The target is a DUF6894 domain-containing protein from Bosea sp. PAMC 26642, possibly a single domain of it. Its site spans a helical face, neighbouring strands and loops, and the binder is a 125-residue nanobody (VHH).

Target sequence: MPRFFFTTHDSSSVDIDDEGLDFPNERAAKNAAQRALVDIADEHLPDGERADFKVEVENADHAKIYDASLRFEAREPGQTAEDNDRALDEAADRIAAALKGMR

Starting binder: QVQLQESGGGLVQAGGSLRLSCAASGGTSSLKAVGWFRQAPGKEREFVAASVWSDDMPYYADSVRGRFTISRDNAKNTVYLEMNSLKPEDTAVYYCAAQRRFSIHIRRESAYDFWGQGTQVTVSS

Co-folded model of the target and the binder:
């Protein structure tokens, strides 16, 4: 059975998979990645008002074959100014990155 | 709190079979996976097999694939490890471990929140 590697991202850390798991095919590995993503989110919510979770899947040749993510946002009434500041910071970062062509 | 109790260990001749049981109690509806680990004298504890509640496929260490079978009985809250074609190098204390929070890194000891006390398996030549 082919081996796949799962790198997981939560709100504070990245866990790189150096051992891998065997699946009969890519579809099975993708399904496992989706399940893992949901479980990561369940474990870490509601630790804040924003969170990003991601699972990346690589095959035995270390080629990325799948990438799945969840973005969580929660707002309380009256928090628009904080959301605007965050959005402006993200937009500024994106613009700077585009102008340089590299990060 | 989740409690795990292994049973079924013992002495068996090489080529023989044993079935280990891991009975879970104390809030078992929240479990995401059960794994088996083993520790031979003078060695580090190593992954053997795992059953994941959300997945239809069991997981095995390369050294036991084809010889060991993990299964579960949800009505009894029990996970089984059927060990066939046993070899002297399978001699170890076998531990059952459970995840309350799922981690895809099921081969790591750190991925498991609860542990049994272990059951001795000895395979003689």

The target's helical face carries A32, R35, A36, D39, D42 and E43. Beside it lie strand residues F6, T8, D15 and I16, and loop residues including R3, D17 and E19 to P24. Numbering is sequential along each chain, with no antibody scheme applied.

All structures and binding outcomes here are computed, and none comes from an assay. Each trial makes one or more replacements in the baseline, the best binder so far, and is compared with it.

Trial 1 is R100->K in CDR3, and its predicted binding parallels the baseline. The arginine has no steady contact and the lysine only grazes target E43, so the interface changes very little.

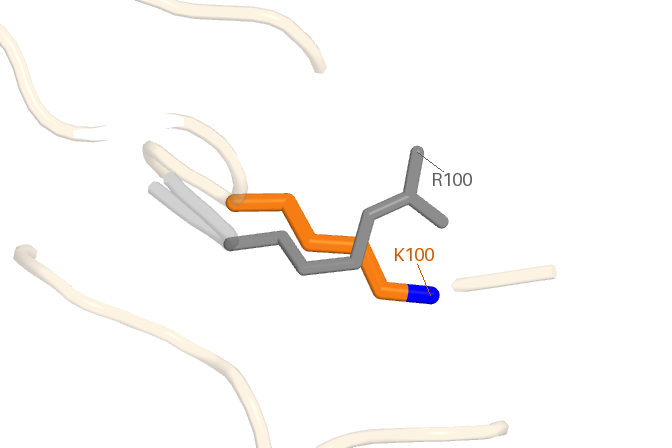
R100->K, with no target residue close enough to draw; close-ups show old side chains in gray, new ones in orange and target residues in blue. Dashes in these pictures mark polar contacts in a single prediction; the discussion ignores those that don't recur across predictions.

Trial 2 introduces R101->K in CDR3 and brings no real shift in predicted binding. The arginine rests against target E43, while the lysine hardly reaches it. Either that contact is worth little, or keeping the positive charge is enough.

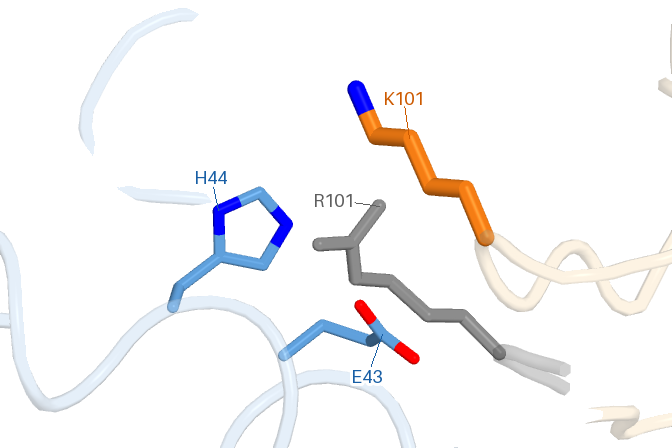
R101->K beside target E43 and H44.

In trial 3, the CDR3 variant R108->Y is predicted to bind less strongly than the baseline. The arginine forms a salt bridge with target D15 and a hydrogen bond to the backbone of target I16. Tyrosine has no charge to pair with the aspartate, which may be why the variant cannot be placed reliably.

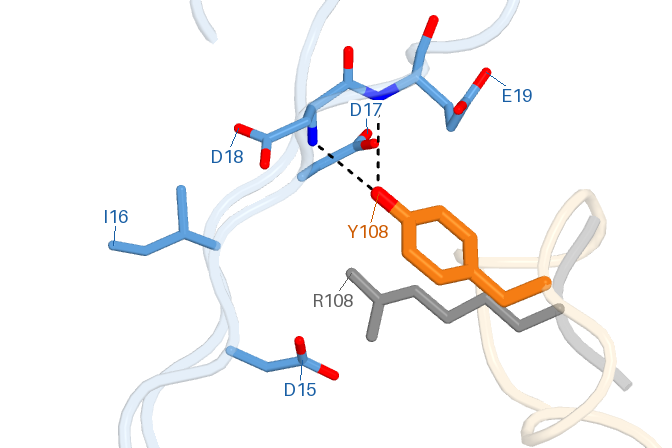
R108->Y with target D15 through E19.

With S54->G in CDR2, trial 4, the binder is expected to hold the target about as firmly. Both residues only brush target R35, so the serine hydroxyl seems dispensable.

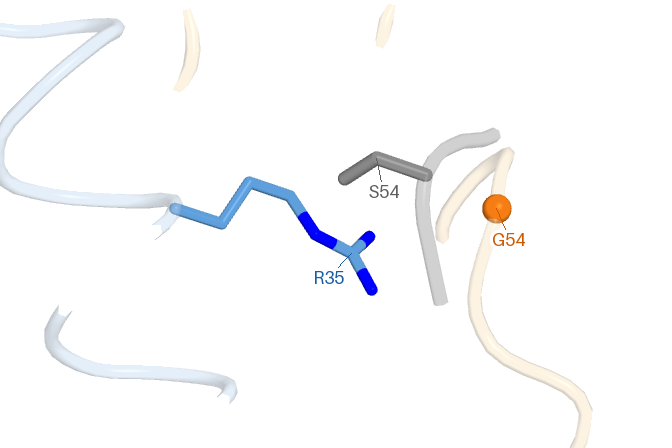
S54->G near target R35.

Trial 5 takes I104->Y alone, in CDR3, and is predicted to bind less tightly. The isoleucine sits against a hydrophobic patch made of target F6, L21 and A36. The variant has no dependable binding mode, plausibly because a large ring with a polar tip does not fit there.

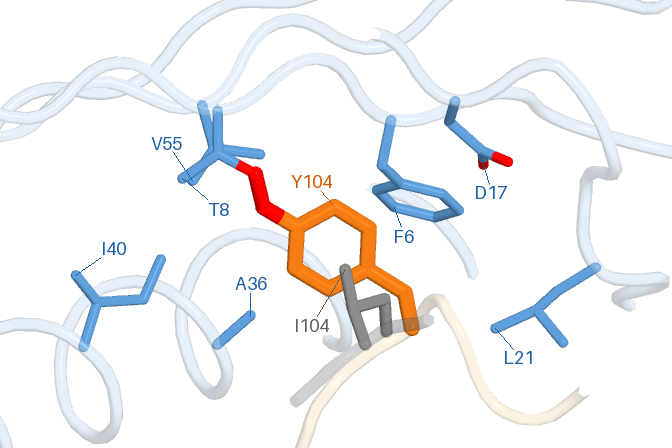
I104->Y among target F6, T8, D17, L21, A36, I40 and V55.

When S54->W + I106->M is modeled in trial 6, the complex is stabilized. Where the serine hardly met target R35, tryptophan lies against both it and A32. In CDR3, methionine keeps the isoleucine's contact with target L21, and binder F102 now reaches target R35. Broader coverage of the helix or a more flexible side chain at 106 could each help, but the trial does not separate them. Both enter the baseline.

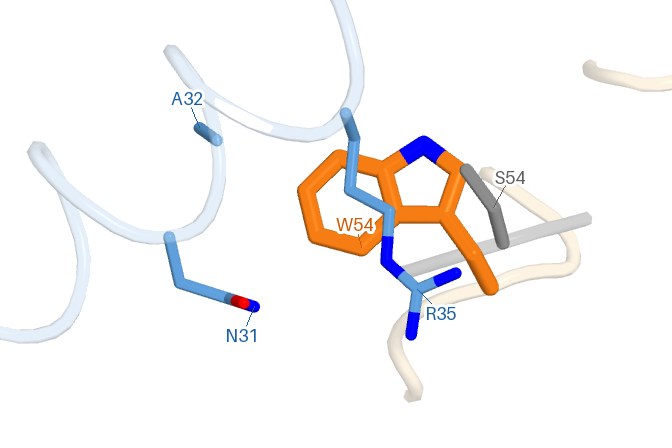
S54->W with target N31, A32 and R35.

Trial 7 is R107->L in CDR3, and its predicted binding falls below the baseline. Although near the like charge of target R3, the arginine lies along target E19 and L21 and hydrogen-bonds to the G20 backbone. Leucine cannot make that bond, a possible reason why the variant's placement is uncertain.

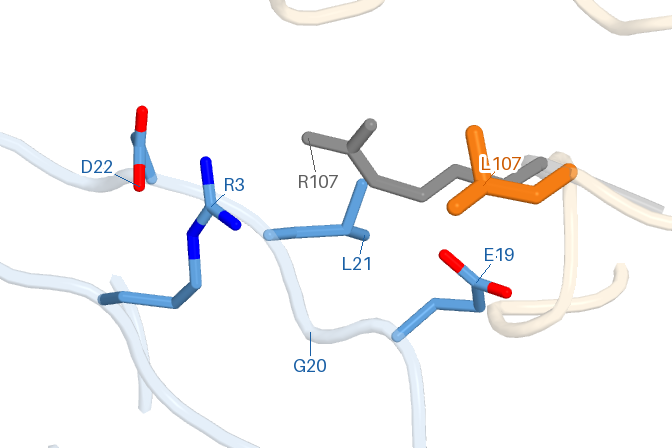
R107->L with target R3 and E19 through D22.

Trial 8 introduces Y59->R in CDR2, and predicted binding declines. Arginine keeps the tyrosine's contacts with target L21 and F23 and adds a hydrogen bond to the D22 backbone, while binder M57 picks up target M1. These contacts do not explain the decline, though an aromatic ring may suit the two hydrophobic residues better than a charged chain.

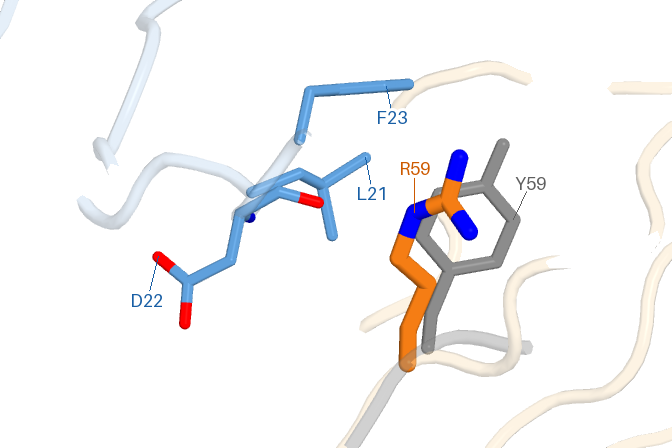
Y59->R beside target L21, D22 and F23.

In trial 9, the R101->Y variant is predicted to bind more strongly than the baseline. Tyrosine extends the arginine's contact with target E43 to D42. Target D39 also gains a salt bridge with binder K32 and a hydrogen bond with the F102 backbone. The ring appears to seat the loop better on this acidic helix than either arginine or lysine, and it is carried forward.

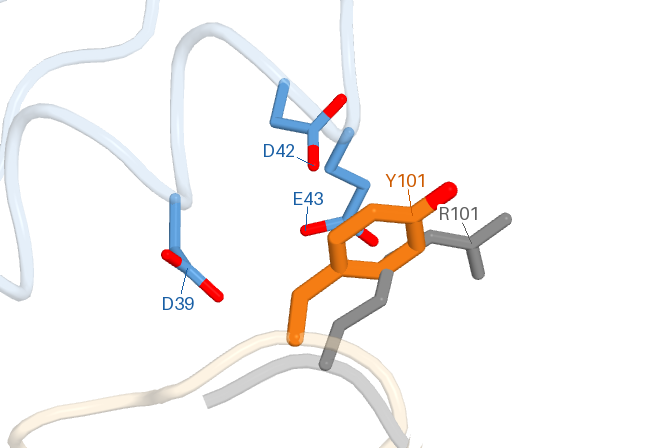
R101->Y with target D39, D42 and E43.

With K32->A + R100->Y + Y101->R + R108->M, trial 10, the binder is expected to hold the target far less firmly. The replacements remove the salt bridges from K32 in CDR1 to target D39 and from R108 to target D15, undo the tyrosine at 101 and alter a marginal contact at 100. No reliable complex emerges, and the blame cannot be divided among them.

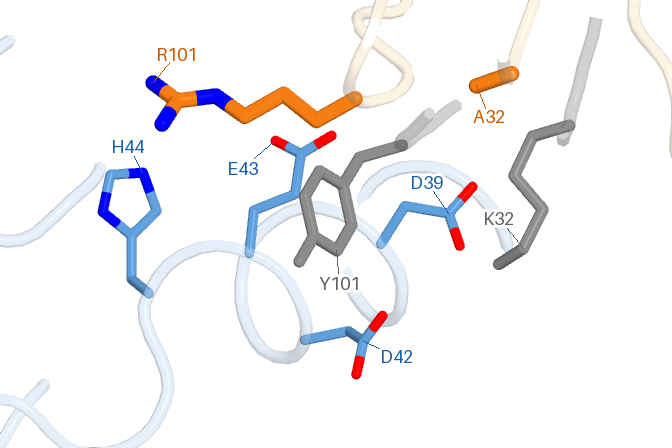
Y101->R and K32->A with target D39, D42, E43 and H44.

Trial 11 takes I104->V alone and is predicted to bind more tightly. Valine keeps target F6, A32 and A36 but gives up L21, while binder F102 gains target A32 and eases off D39, keeping its backbone hydrogen bond. Together with the tyrosine result, this suggests a cramped patch where a smaller side chain lets the loop settle. V104 joins the baseline.

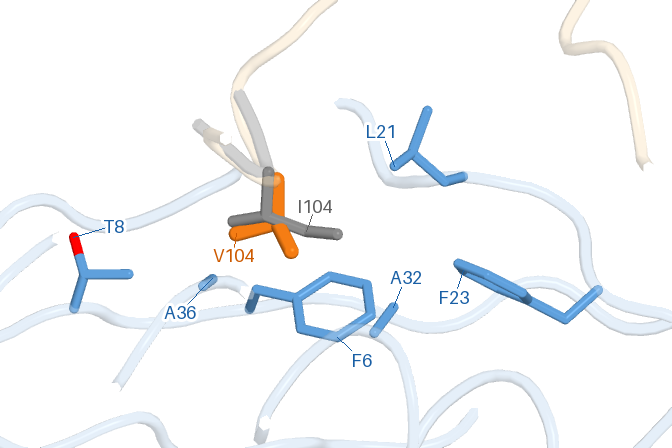
I104->V among target F6, T8, L21, F23, A32 and A36.

When F102->L in CDR3 is modeled in trial 12, the complex is greatly destabilized. The phenylalanine covers target A32, R35 and A36. Leucine touches target R35 and D39 and keeps the backbone hydrogen bond, but leaves both alanines, and binder R107 loses target L21. The small alanines probably leave a flat surface that a broad ring covers best.

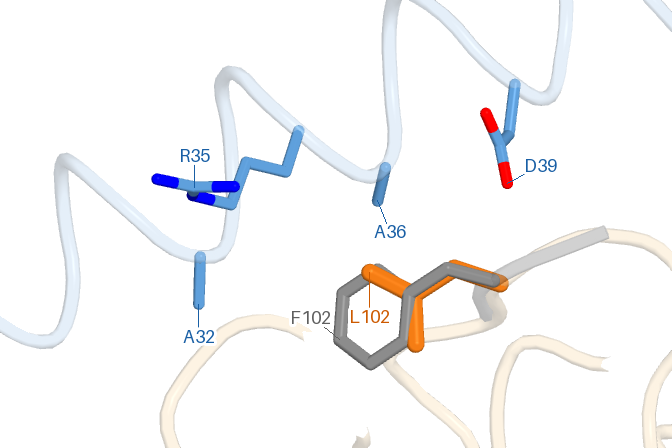
F102->L with target A32, R35, A36 and D39.

Trial 13 is R107->E, and its predicted binding falls far below the baseline. The arginine's loop contacts give way to a negative charge near target D17 and E19. Binder H105 gains target F6, and binder W54 loses target A32. Repulsion probably compounds the loss of the hydrogen bond, which leucine could not supply either.

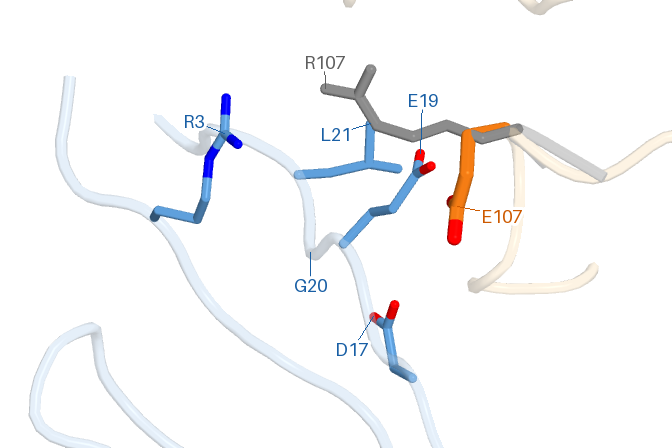
R107->E with target R3, D17, E19, G20 and L21.

Trial 14 introduces S30->I in CDR1 and leaves predicted binding essentially unmoved. Neither residue has a lasting contact with the target, and the serine stays.

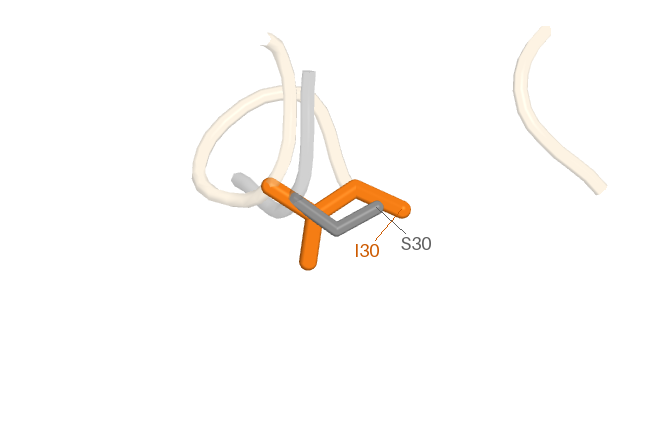
S30->I, with no target residue near enough to draw.

In trial 15, the F102->R + R108->Q variant is predicted to bind far less strongly, and in a shifted position. Residue 102 leaves the helix and only grazes target D15. Glutamine hydrogen-bonds to target D17 in place of the arginine's links to D15 and I16. Binder M57 loses target P24, and binder D62 loses its salt bridge with target R3. Both replaced positions were sensitive on their own, so both may contribute.

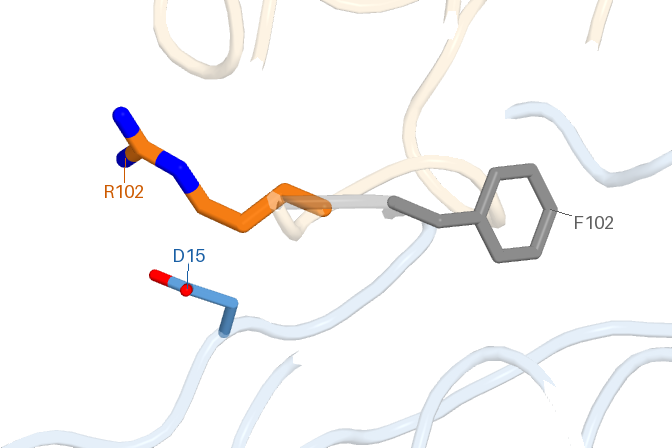
F102->R near target D15, with the old binder laid onto the new pose.

With F102->Y + V104->I + H105->D + R107->G, trial 16, the binder is expected to hold the target far less firmly, and its placement is unresolved. The histidine had hydrogen-bonded to target T8 and rested against D15 and D17, where an aspartate would likely be repelled. Glycine strips away the side chain at 107, and positions 102 and 104 both grow. No single cause can be picked out.

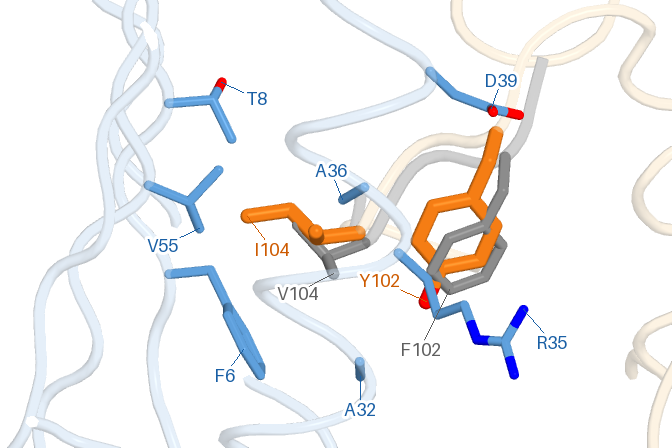
V104->I and F102->Y with target F6, T8, A32, R35, A36, D39 and V55, the variant laid onto the earlier design's pose.

Trial 17 takes L31->I alone, in CDR1, and is predicted to bind about as tightly. Neither isomer engages the target steadily, and the baseline is unchanged.

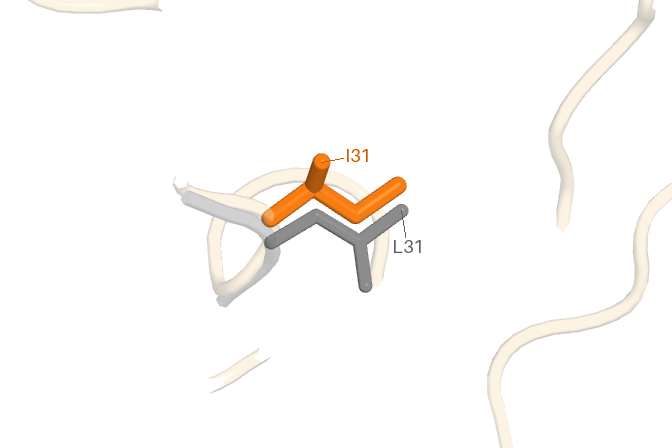
L31->I, with no target residue within drawing range.

When S30->I + W54->A + M57->I + R100->K is modeled in trial 18, the complex is stabilized. In CDR2, alanine keeps target R35 but loses A32, and isoleucine keeps target P24 but loses F23. Binder D55 gains a salt bridge with target R35, perhaps because the bulky tryptophan is gone. Position 30 still makes no steady contact, and 100 still skims target D39. Those two replacements were neutral on earlier baselines, which points toward CDR2 without isolating a cause. All four are kept.

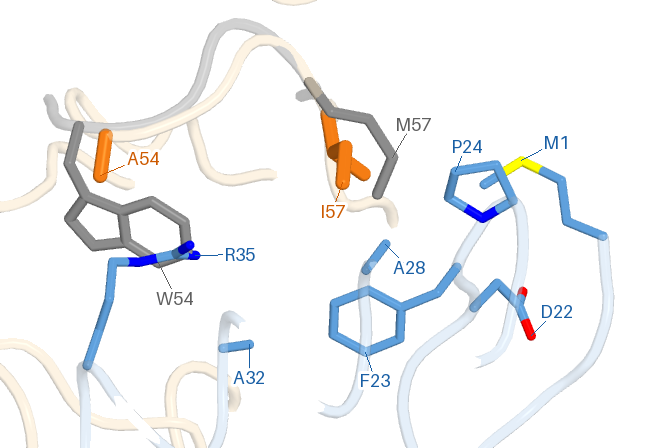
M57->I and W54->A with target M1, D22, F23, P24, A28, A32 and R35.

Trial 19 is L31->I + M106->L, and its predicted binding falls below the baseline. Position 31 remains out of contact, and leucine meets target L21 just as methionine does, so the contacts offer no explanation. Since L31->I was neutral earlier, the replacement at 106 is the likelier cause.

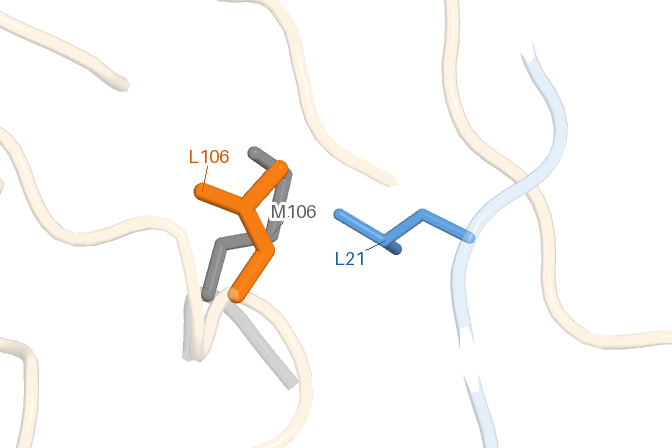
M106->L beside target L21.

The best design comes from trial 18 and differs from the start by S30->I + S54->A + M57->I + R100->K + R101->Y + I104->V + I106->M. Its interface is modeled with confidence, and it is predicted to bind far better than the starting binder.

Final binder: QVQLQESGGGLVQAGGSLRLSCAASGGTSILKAVGWFRQAPGKEREFVAASVWADDIPYYADSVRGRFTISRDNAKNTVYLEMNSLKPEDTAVYYCAAQKYFSVHMRRESAYDFWGQGTQVTVSS

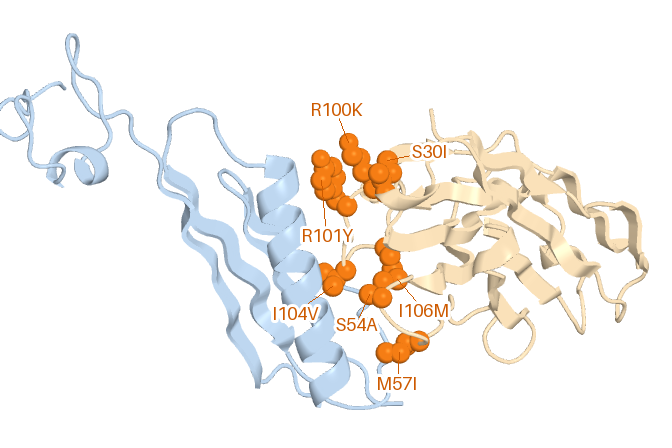
The final complex, with the target pale blue, the binder pale orange and side chains that differ from the start as orange spheres.

The predictions favor a binder whose CDR3 carries the interface. They call for phenylalanine at 102 over the target's helix alanines, a small branched valine at 104 against target F6, and tyrosine at 101 along target D42 and E43. The target's acidic strand and loop suit arginines at 107 and 108, which pair with E19 and D15 and hydrogen-bond to the backbone. Target L21 is best served by tyrosine at binder position 59 and, less certainly, methionine at 106.

Around this core, the favored design keeps binder H105 against target T8 and has salt bridges from binder K32, D55, D62 and R65 to target D39, R35, R3 and D22 respectively, though none of these is tested alone. Positions 30, 31 and 100 tolerate the single replacements tried, and 54 need not be large. The predictions argue against extra bulk at 104, losing the ring at 59 or 102, and removing either arginine at 107 or 108, especially when an acid at 107 ends up facing target D17 and E19.